# Designing a minibinder for a phage terminase

The target is the large subunit of a phage terminase from Deinococcus, or possibly one domain of it.

Target sequence: MQFVDAAPRAARRIRYWDRAATEVTKDSPDPDWTVGVLMAIADDGLIYIEDVVRFRGGPLTVEQMILATAEMDHQTYGLNVTIGIEQDPGSAGKSDAANYVRLLSRFNVRVFPVSKAKVVRFGPFSAQAEGKNVRIKRADWNEAYLRTLEKFPTPGVHDDDVDATSGAYNALKDTPQPKPRAAAAQLGPGSLD

Starting binder, 63 residues: MTREEFRSLLEDAKRELRARRFGKNGRAIELIEYFGVPPSDDIADLPAEVSFLIRVGEFLLRQ

Backbone model:
């Protein structure tokens, strides 16, 4: 793996969220993690993992942390970062994603439905990593992140970082280039089914 | 908590993060709990959690 100090500023960029709004309780002591991966693909095709945000909490905490992260990303990139919201299957998943579109309406937010098994979803990214096209920004999240990727797939081990990484890569490959149109908003949240 | 007390909490948490020492009653754990986030039971996860919440805290102090 190759570590870098920064990704190129000129790149396609997404903060992709795989959400798990379940509190740690006595009856649920080890729920899944909410993970937000910031990924960039540069003009030369190199892929950068710029940040991984990882936490647990109830729905309000998750909303607050996603919003705070969106504000920090906006200070850095303006609207040149897409906020990717993973939509779980079913009407509850659609309703939850719609809530986040409303919460994040002042940012470049897009919804990405999930329909494939985790191993299938990870394939495209893992091929890029195997081809040595992935760079990782040096940061305090690196060790936990790479440990999780190295263990995948392992029954009984959390793979939320893998899910968010897969989603980020597949969403960037699926997202239209925004130039030269003023039309990113014409696709609208939830229209990409 | 006053602004100065919160700044002190962030600085102490940064020292603990740099040293990779996370005492049960330490300042990094206090920071996690201040944000209403349960600390991970796996100490290997704490650097990621603490570093994120320090960034959030520093962002809020700039506002």
């Amino acid at each position: 793996m190759q570590f870098v100090d920064a990704a190129p500023r000129a790149a396609r960029r997404i903060r992709y969220w795989d959400r798990a709004a379940t509190e740690v309780t006595k009856d649920s002591p080890d729920p899944d993690w909410t993970v937000g991966v910031l990924m960039a693909i540069a003009d030369d095709g190199l892929i950068y993992i710029e940040d991984v945000v990882r936490f647990r909490g109830g729905p309000l905490t998750v909303e607050q942390m996603i919003l705070a992260t969106a504000e920090m990303d906006h200070q850095t990139y303006g609207l040149n970062v897409t906020i990717g919201i993973e939509q779980d299957p079913g009407s509850a998943g659609k309703s939850d994603a719609a809530n986040y579109v409303r919460l994040l309406s002042r940012f470049n937010v897009r919804v990405f439905p999930v329909s494939k098994a985790k191993v299938v979803r990870f394939g495209p990214f893992s091929a890029q990593a195997e081809g040595k096209n992935v760079r990782i920004k040096r940061a305090d999240w690196n060790e936990a992140y790479l440990r999780t990727l190295e263990k995948f797939p392992t029954p009984g081990v959390h793979d939320d970082d893998v899910d968010a990484t897969s989603g980020a890569y597949n969403a960037l490959k699926d997202t239209p280039q925004p130039k030269p149109r003023a039309a990113a908003a014409q696709l609208g949240p939830g229209s990409l089914d | 908590m006053t602004r100065e007390e919160f700044r002190s909490l962030l600085e102490d948490a940064k020292r603990e993060l740099r040293a990779r020492r996370f005492g049960k009653n330490g300042r990094a754990i206090e920071l996690i709990e201040y944000f209403g986030v349960p600390p991970s039971d796996d100490i290997a996860d704490l650097p990621a959690e603490v570093s994120f919440l320090i960034r959030v805290g520093e962002f809020l102090l700039r506002q």

Every structure and outcome described here was computed from a prediction of the complex, and none was measured.

## The binder's loop and third helix

The first candidate carried Val37→Ile, in a binder loop where valine only grazed the target's Phe55, Arg56, Thr61 and Met65. Predicted binding improved, and this became the baseline. Isoleucine settled against Phe55, Thr61 and Met65, while the binder's Leu53 lost contact with Met65. The extra carbon probably let the loop reach a largely hydrophobic patch.

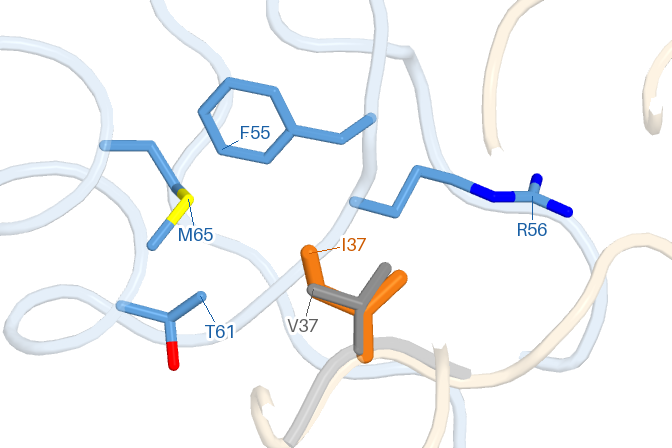
Val37→Ile beside target Phe55, Arg56, Thr61 and Met65, with the old side chain gray, the new one orange and target residues blue. The close-ups each come from a single predicted structure, whose polar contacts are dashed; the text counts only contacts that most of the models share.

Next came Glu49→Ile in the binder's third helix, where glutamate lay against the target's Trp33. Predicted binding was essentially unchanged, so Glu49 stayed. Isoleucine rested on the same ring, suggesting that this contact did not need a charge.

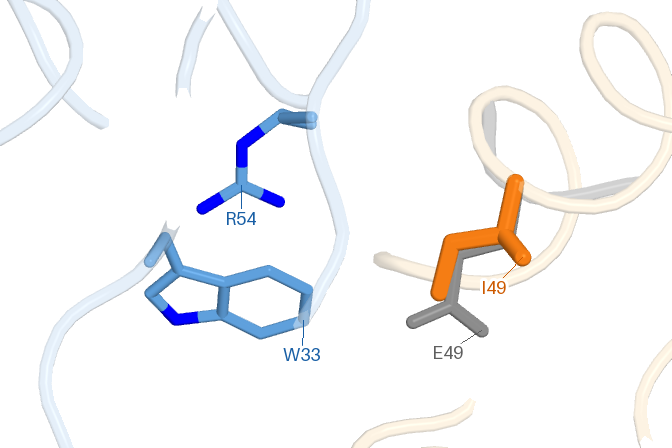
Glu49→Ile, with target Trp33 and Arg54.

Glu49→Asp shortened that same Trp33-facing side chain while keeping its charge. Again, predicted binding held about level. Aspartate left Trp33 and only brushed the target's Arg54, which traded a salt bridge with the binder's Asp45 for a hydrogen bond with its Ser40. The binder's Ile37 also slipped off target Phe55, and its Asp41 approached the like-charged target Asp30. These shifts did not add up to a gain, and the baseline stood.

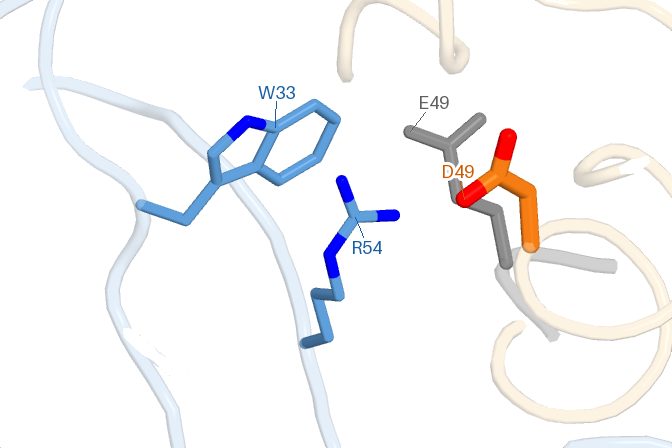
Glu49→Asp, with target Trp33 and Arg54.

One turn along, Phe52→Leu replaced a binder ring that sat against the target's Val53, Phe55 and Met65. This reduced predicted binding and was dropped. Leucine kept Val53 and Met65 but lost Phe55, although the binder's Leu53 regained Met65. The smaller side chain probably filled this hydrophobic surface less completely.

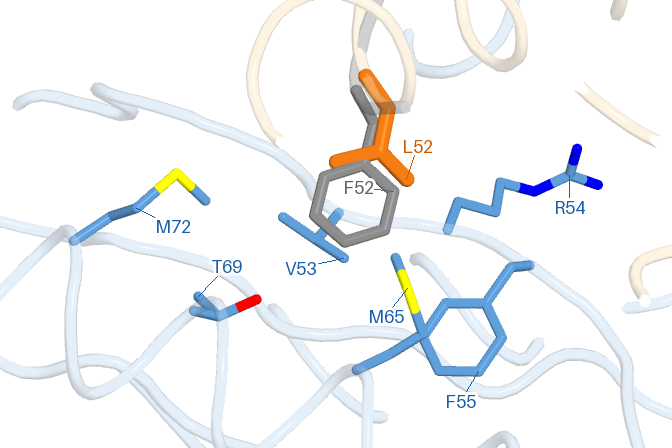
Phe52→Leu among target Val53, Arg54, Phe55, Met65, Thr69 and Met72.

## Around the target's Asp140, Arg147 and Asp51

In the binder's first helix, Leu17→Tyr altered a residue that leaned on the target's Asp140. Predicted binding hardly moved, and leucine was retained. Tyrosine kept the contact and added a hydrogen bond. The binder's Pro47 and Ala48 also closed on Asp140, but its Ser51 drew away and its Phe52 left target Phe55. Gains and losses may have cancelled.

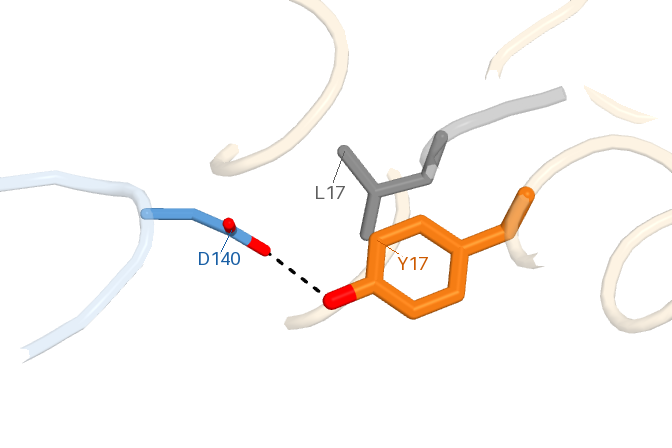
Leu17→Tyr next to target Asp140.

Ala44→Tyr put a large ring near the start of the binder's third helix, where alanine had skimmed the target's Ala144 and Arg147. The candidate matched the baseline in predicted binding and was not adopted. Tyrosine lay against target Glu143 and Arg147, but covering these flexible, charged side chains apparently offered little.

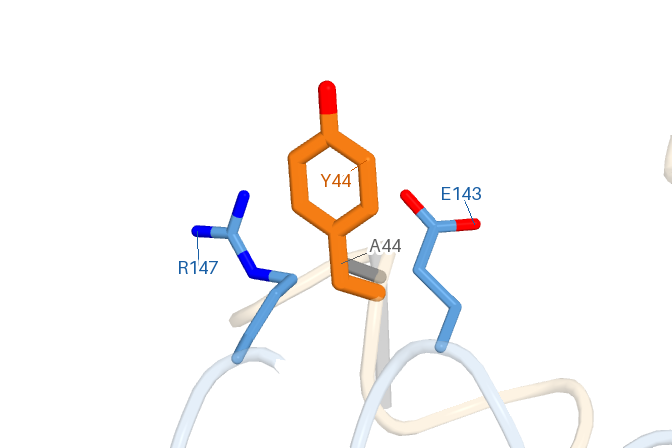
Ala44→Tyr, with target Glu143 and Arg147.

Arg55→Glu reversed the charge of a third-helix binder residue that formed a salt bridge with the target's Asp51. Predicted binding fell, so arginine remained. Glutamate placed a negative charge near Asp51, most likely turning attraction into repulsion.

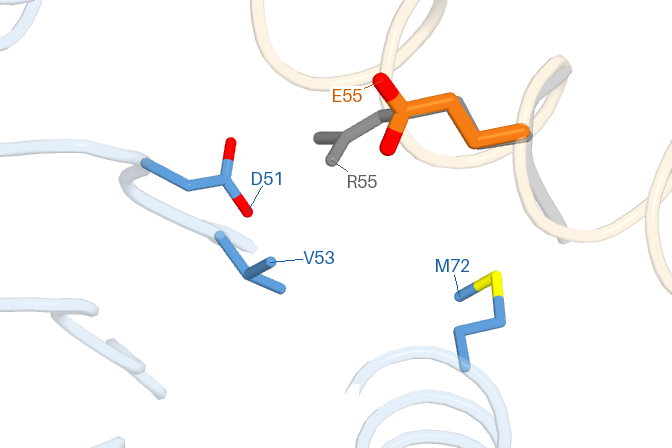
Arg55→Glu, with target Asp51, Val53 and Met72.

Ser51→Thr added a methyl group to a third-helix binder residue nestled against the target's Asp140. Predicted binding was sharply reduced, and the replacement was discarded. Threonine still touched Asp140 and even hydrogen-bonded to it, while the binder's Leu17 lost its contact there. The branched side chain may have crowded the site, though these small contact changes do not explain so large a drop.

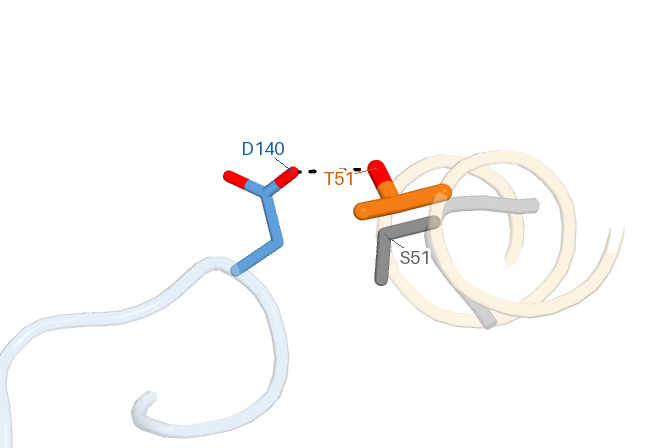
Ser51→Thr next to target Asp140.

## Facing the target's Trp33, Phe55 and Asp51

With Glu49→Val, another candidate varied the binder residue lying on the target's Trp33. The result was a large reduction in predicted binding, and Glu49 stayed. The binder could no longer be placed reliably on the target. The cause is unclear, since isoleucine is also branched and hydrophobic, aspartate is also short, and both were tolerated.

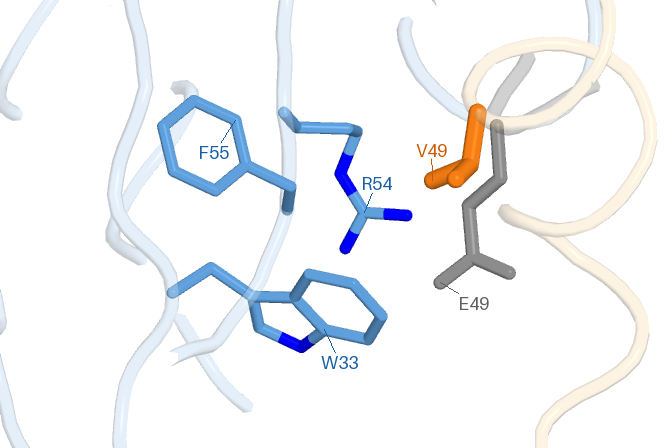
Glu49→Val laid onto the earlier design's pose, with target Trp33, Arg54 and Phe55.

Back in the binder's loop, Ile37→Gln put a polar side chain where isoleucine met the target's Phe55, Thr61 and Met65. Predicted binding declined, leaving Ile37 in place. Glutamine held on to Thr61 alone. Together with the valine comparison, this suggests that the patch favors a hydrophobic side chain with enough reach.

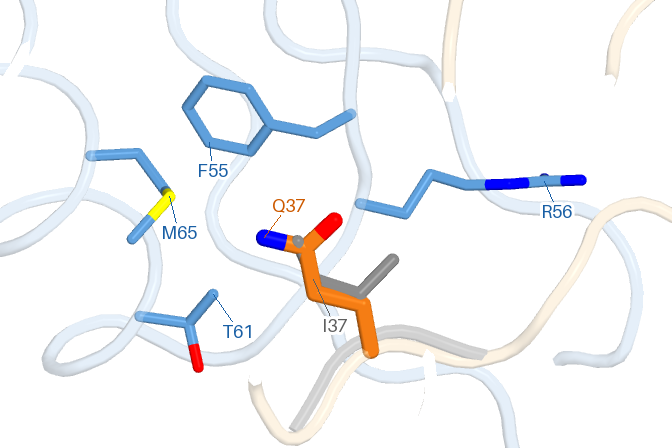
Ile37→Gln, with target Phe55, Arg56, Thr61 and Met65.

Arg55→Phe exchanged the binder's salt-bridge partner for target Asp51 for an aromatic ring. Predicted binding dropped steeply, and the candidate was set aside. No trustworthy arrangement of the complex emerged, so there were no contacts to interpret. Both replacements at this position removed the positive charge, which points to the salt bridge, but why phenylalanine cost so much remains uncertain.

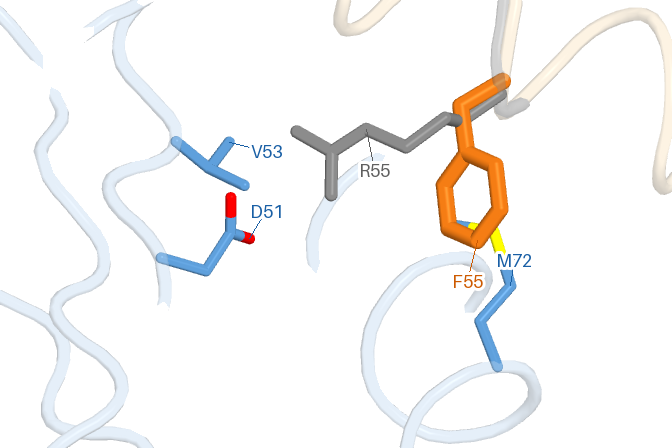
Arg55→Phe, with target Asp51, Val53 and Met72.

## The start of the third helix and the loop before it

Pro47→Ala changed a residue early in the binder's third helix that made only glancing contact with the target's Asp140. Predicted binding improved, and the new baseline carried both Ile37 and Ala47. Alanine was just as distant from Asp140, but the binder's Ala44 now sat against target Glu143 and Ala144. The benefit was probably indirect: proline restricts the backbone and lacks an amide hydrogen, so removing it may have let the helix seat better.

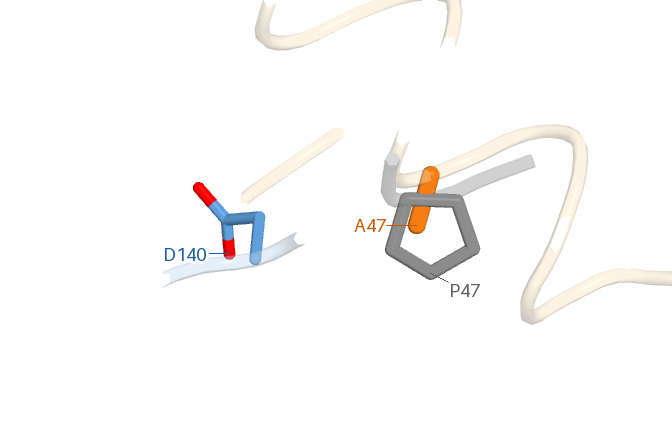
Pro47→Ala near target Asp140.

Pro38→Glu replaced a proline in the binder's loop that rested on the target's Val24. There was no clear change in predicted binding, so Pro38 was kept. Glutamate preserved the Val24 contact and made a backbone-to-backbone hydrogen bond with target Arg56, while the backbone of the binder's Gly36 bonded to target Thr61. These bonds may only have offset the cost of a more flexible loop.

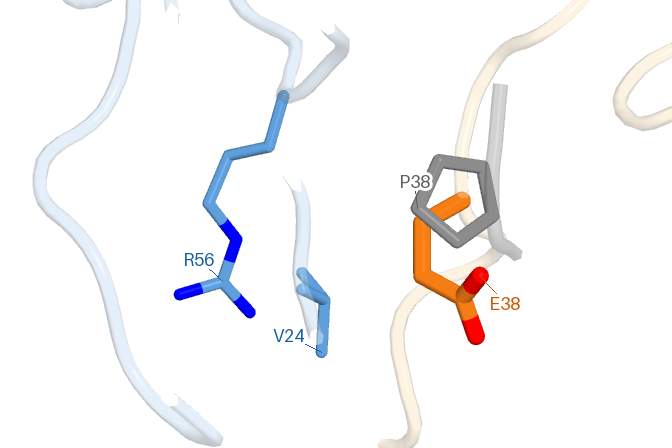
Pro38→Glu, with target Val24 and Arg56.

Ala44→Pro altered the binder residue that now touched the target's Glu143 and Ala144. Predicted binding stayed about the same, and so did the baseline. Proline kept those contacts and reached target Arg147 too. It often fits in the first turn of a helix, which may explain why it was tolerated here.

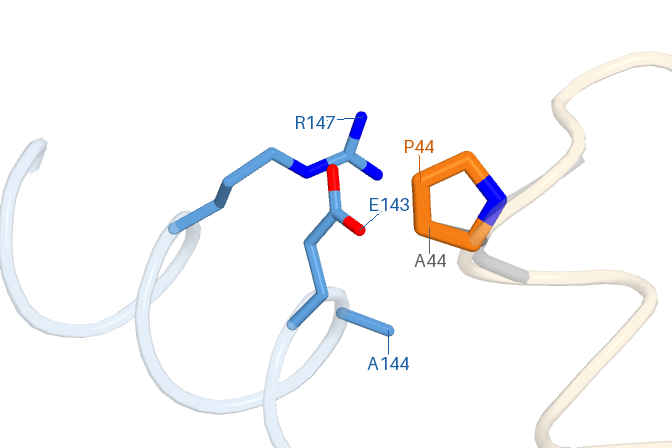
Ala44→Pro, with target Glu143, Ala144 and Arg147.

Next door in the binder, Asp45→Ser removed a carboxylate that lay against the target's Trp33 and formed salt bridges with its Arg54 and Arg147. Predicted binding was nonetheless about unchanged, and Asp45 stayed. Serine offered only a hydrogen bond to Arg54. Unlike the pairing made by the binder's Arg55, these salt bridges appeared dispensable, perhaps because water competes for the same charges.

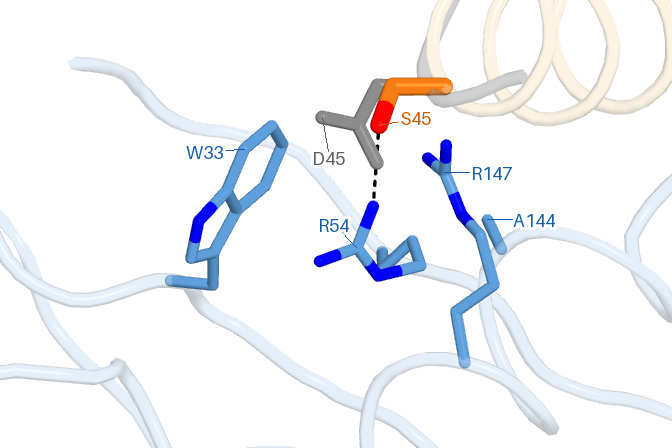
Asp45→Ser, with target Trp33, Arg54, Ala144 and Arg147.

Ala44→Leu enlarged the binder side chain facing the target's Glu143 and Ala144. This left predicted binding level with the baseline, which kept its alanine. Leucine extended the contact to target Arg147, but as with tyrosine and proline, more coverage of this charged surface seemed to bring no benefit.

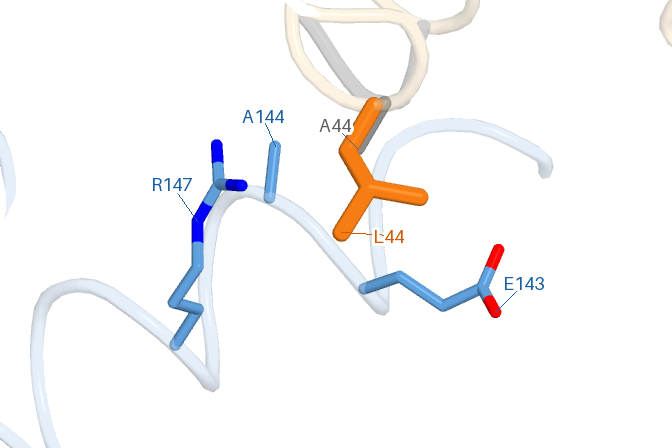
Ala44→Leu, with target Glu143, Ala144 and Arg147.

Ala47→Asn introduced a polar group where the binder's alanine just brushed the target's Asp140. Predicted binding showed no real difference, and Ala47 remained. Asparagine also stayed at the fringe of Asp140. This fits the idea that the earlier gain came from losing proline rather than from anything specific to alanine.

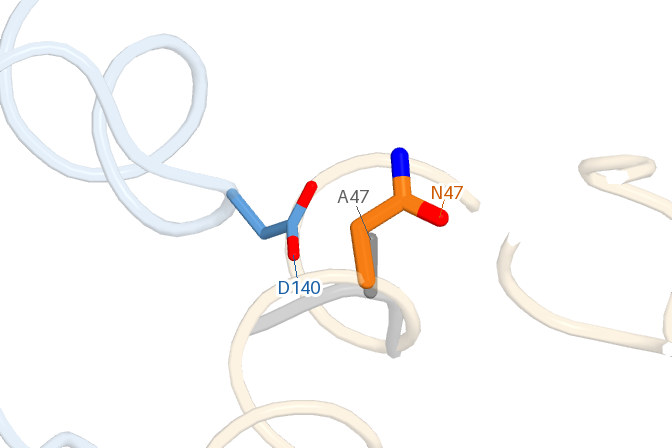
Ala47→Asn near target Asp140.

## What this target wants from a binder

The best design overall combined Val37→Ile and Pro47→Ala. Its predicted binding was greatly improved over the start, and its interface was modelled with confidence.

Final binder: MTREEFRSLLEDAKRELRARRFGKNGRAIELIEYFGIPPSDDIADLAAEVSFLIRVGEFLLRQ

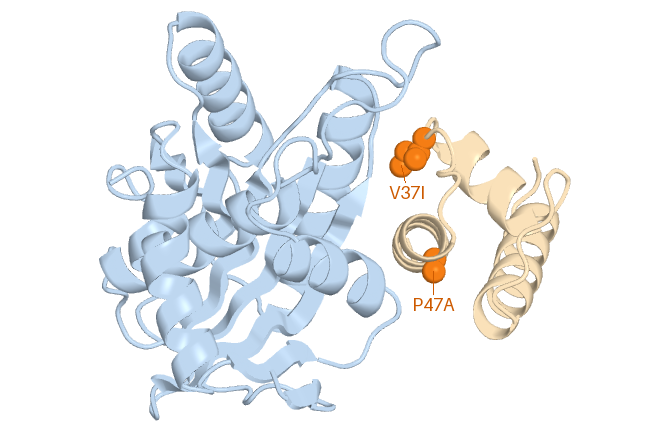
The whole final complex, with the target pale blue, the binder pale orange and the side chains that differ from the start as orange spheres.

The predictions favor covering the target's hydrophobic patch around Val53, Phe55 and Met65, with isoleucine at binder position 37 and phenylalanine at 52. They also favor a positive charge at binder position 55, opposite target Asp51. Near target Asp140, they prefer the small serine at binder position 51 and a residue other than proline at 47.

In the model, the binder's Arg20 and Asp42 also formed salt bridges with target Asp140 and Arg147. Its Ala48 met target Trp141, and its Phe59 and Arg62 engaged the target helix bearing Gln75. None of these binder residues was varied, so their importance is untested.

Binder positions 17, 38, 44 and 45 tolerated the replacements tried, but added contacts there did not improve predicted binding. Position 49 accepted glutamate, aspartate or isoleucine. The predictions argue against valine there, threonine at 51, a shorter or polar side chain at 37, leucine at 52, and giving up the positive charge at 55.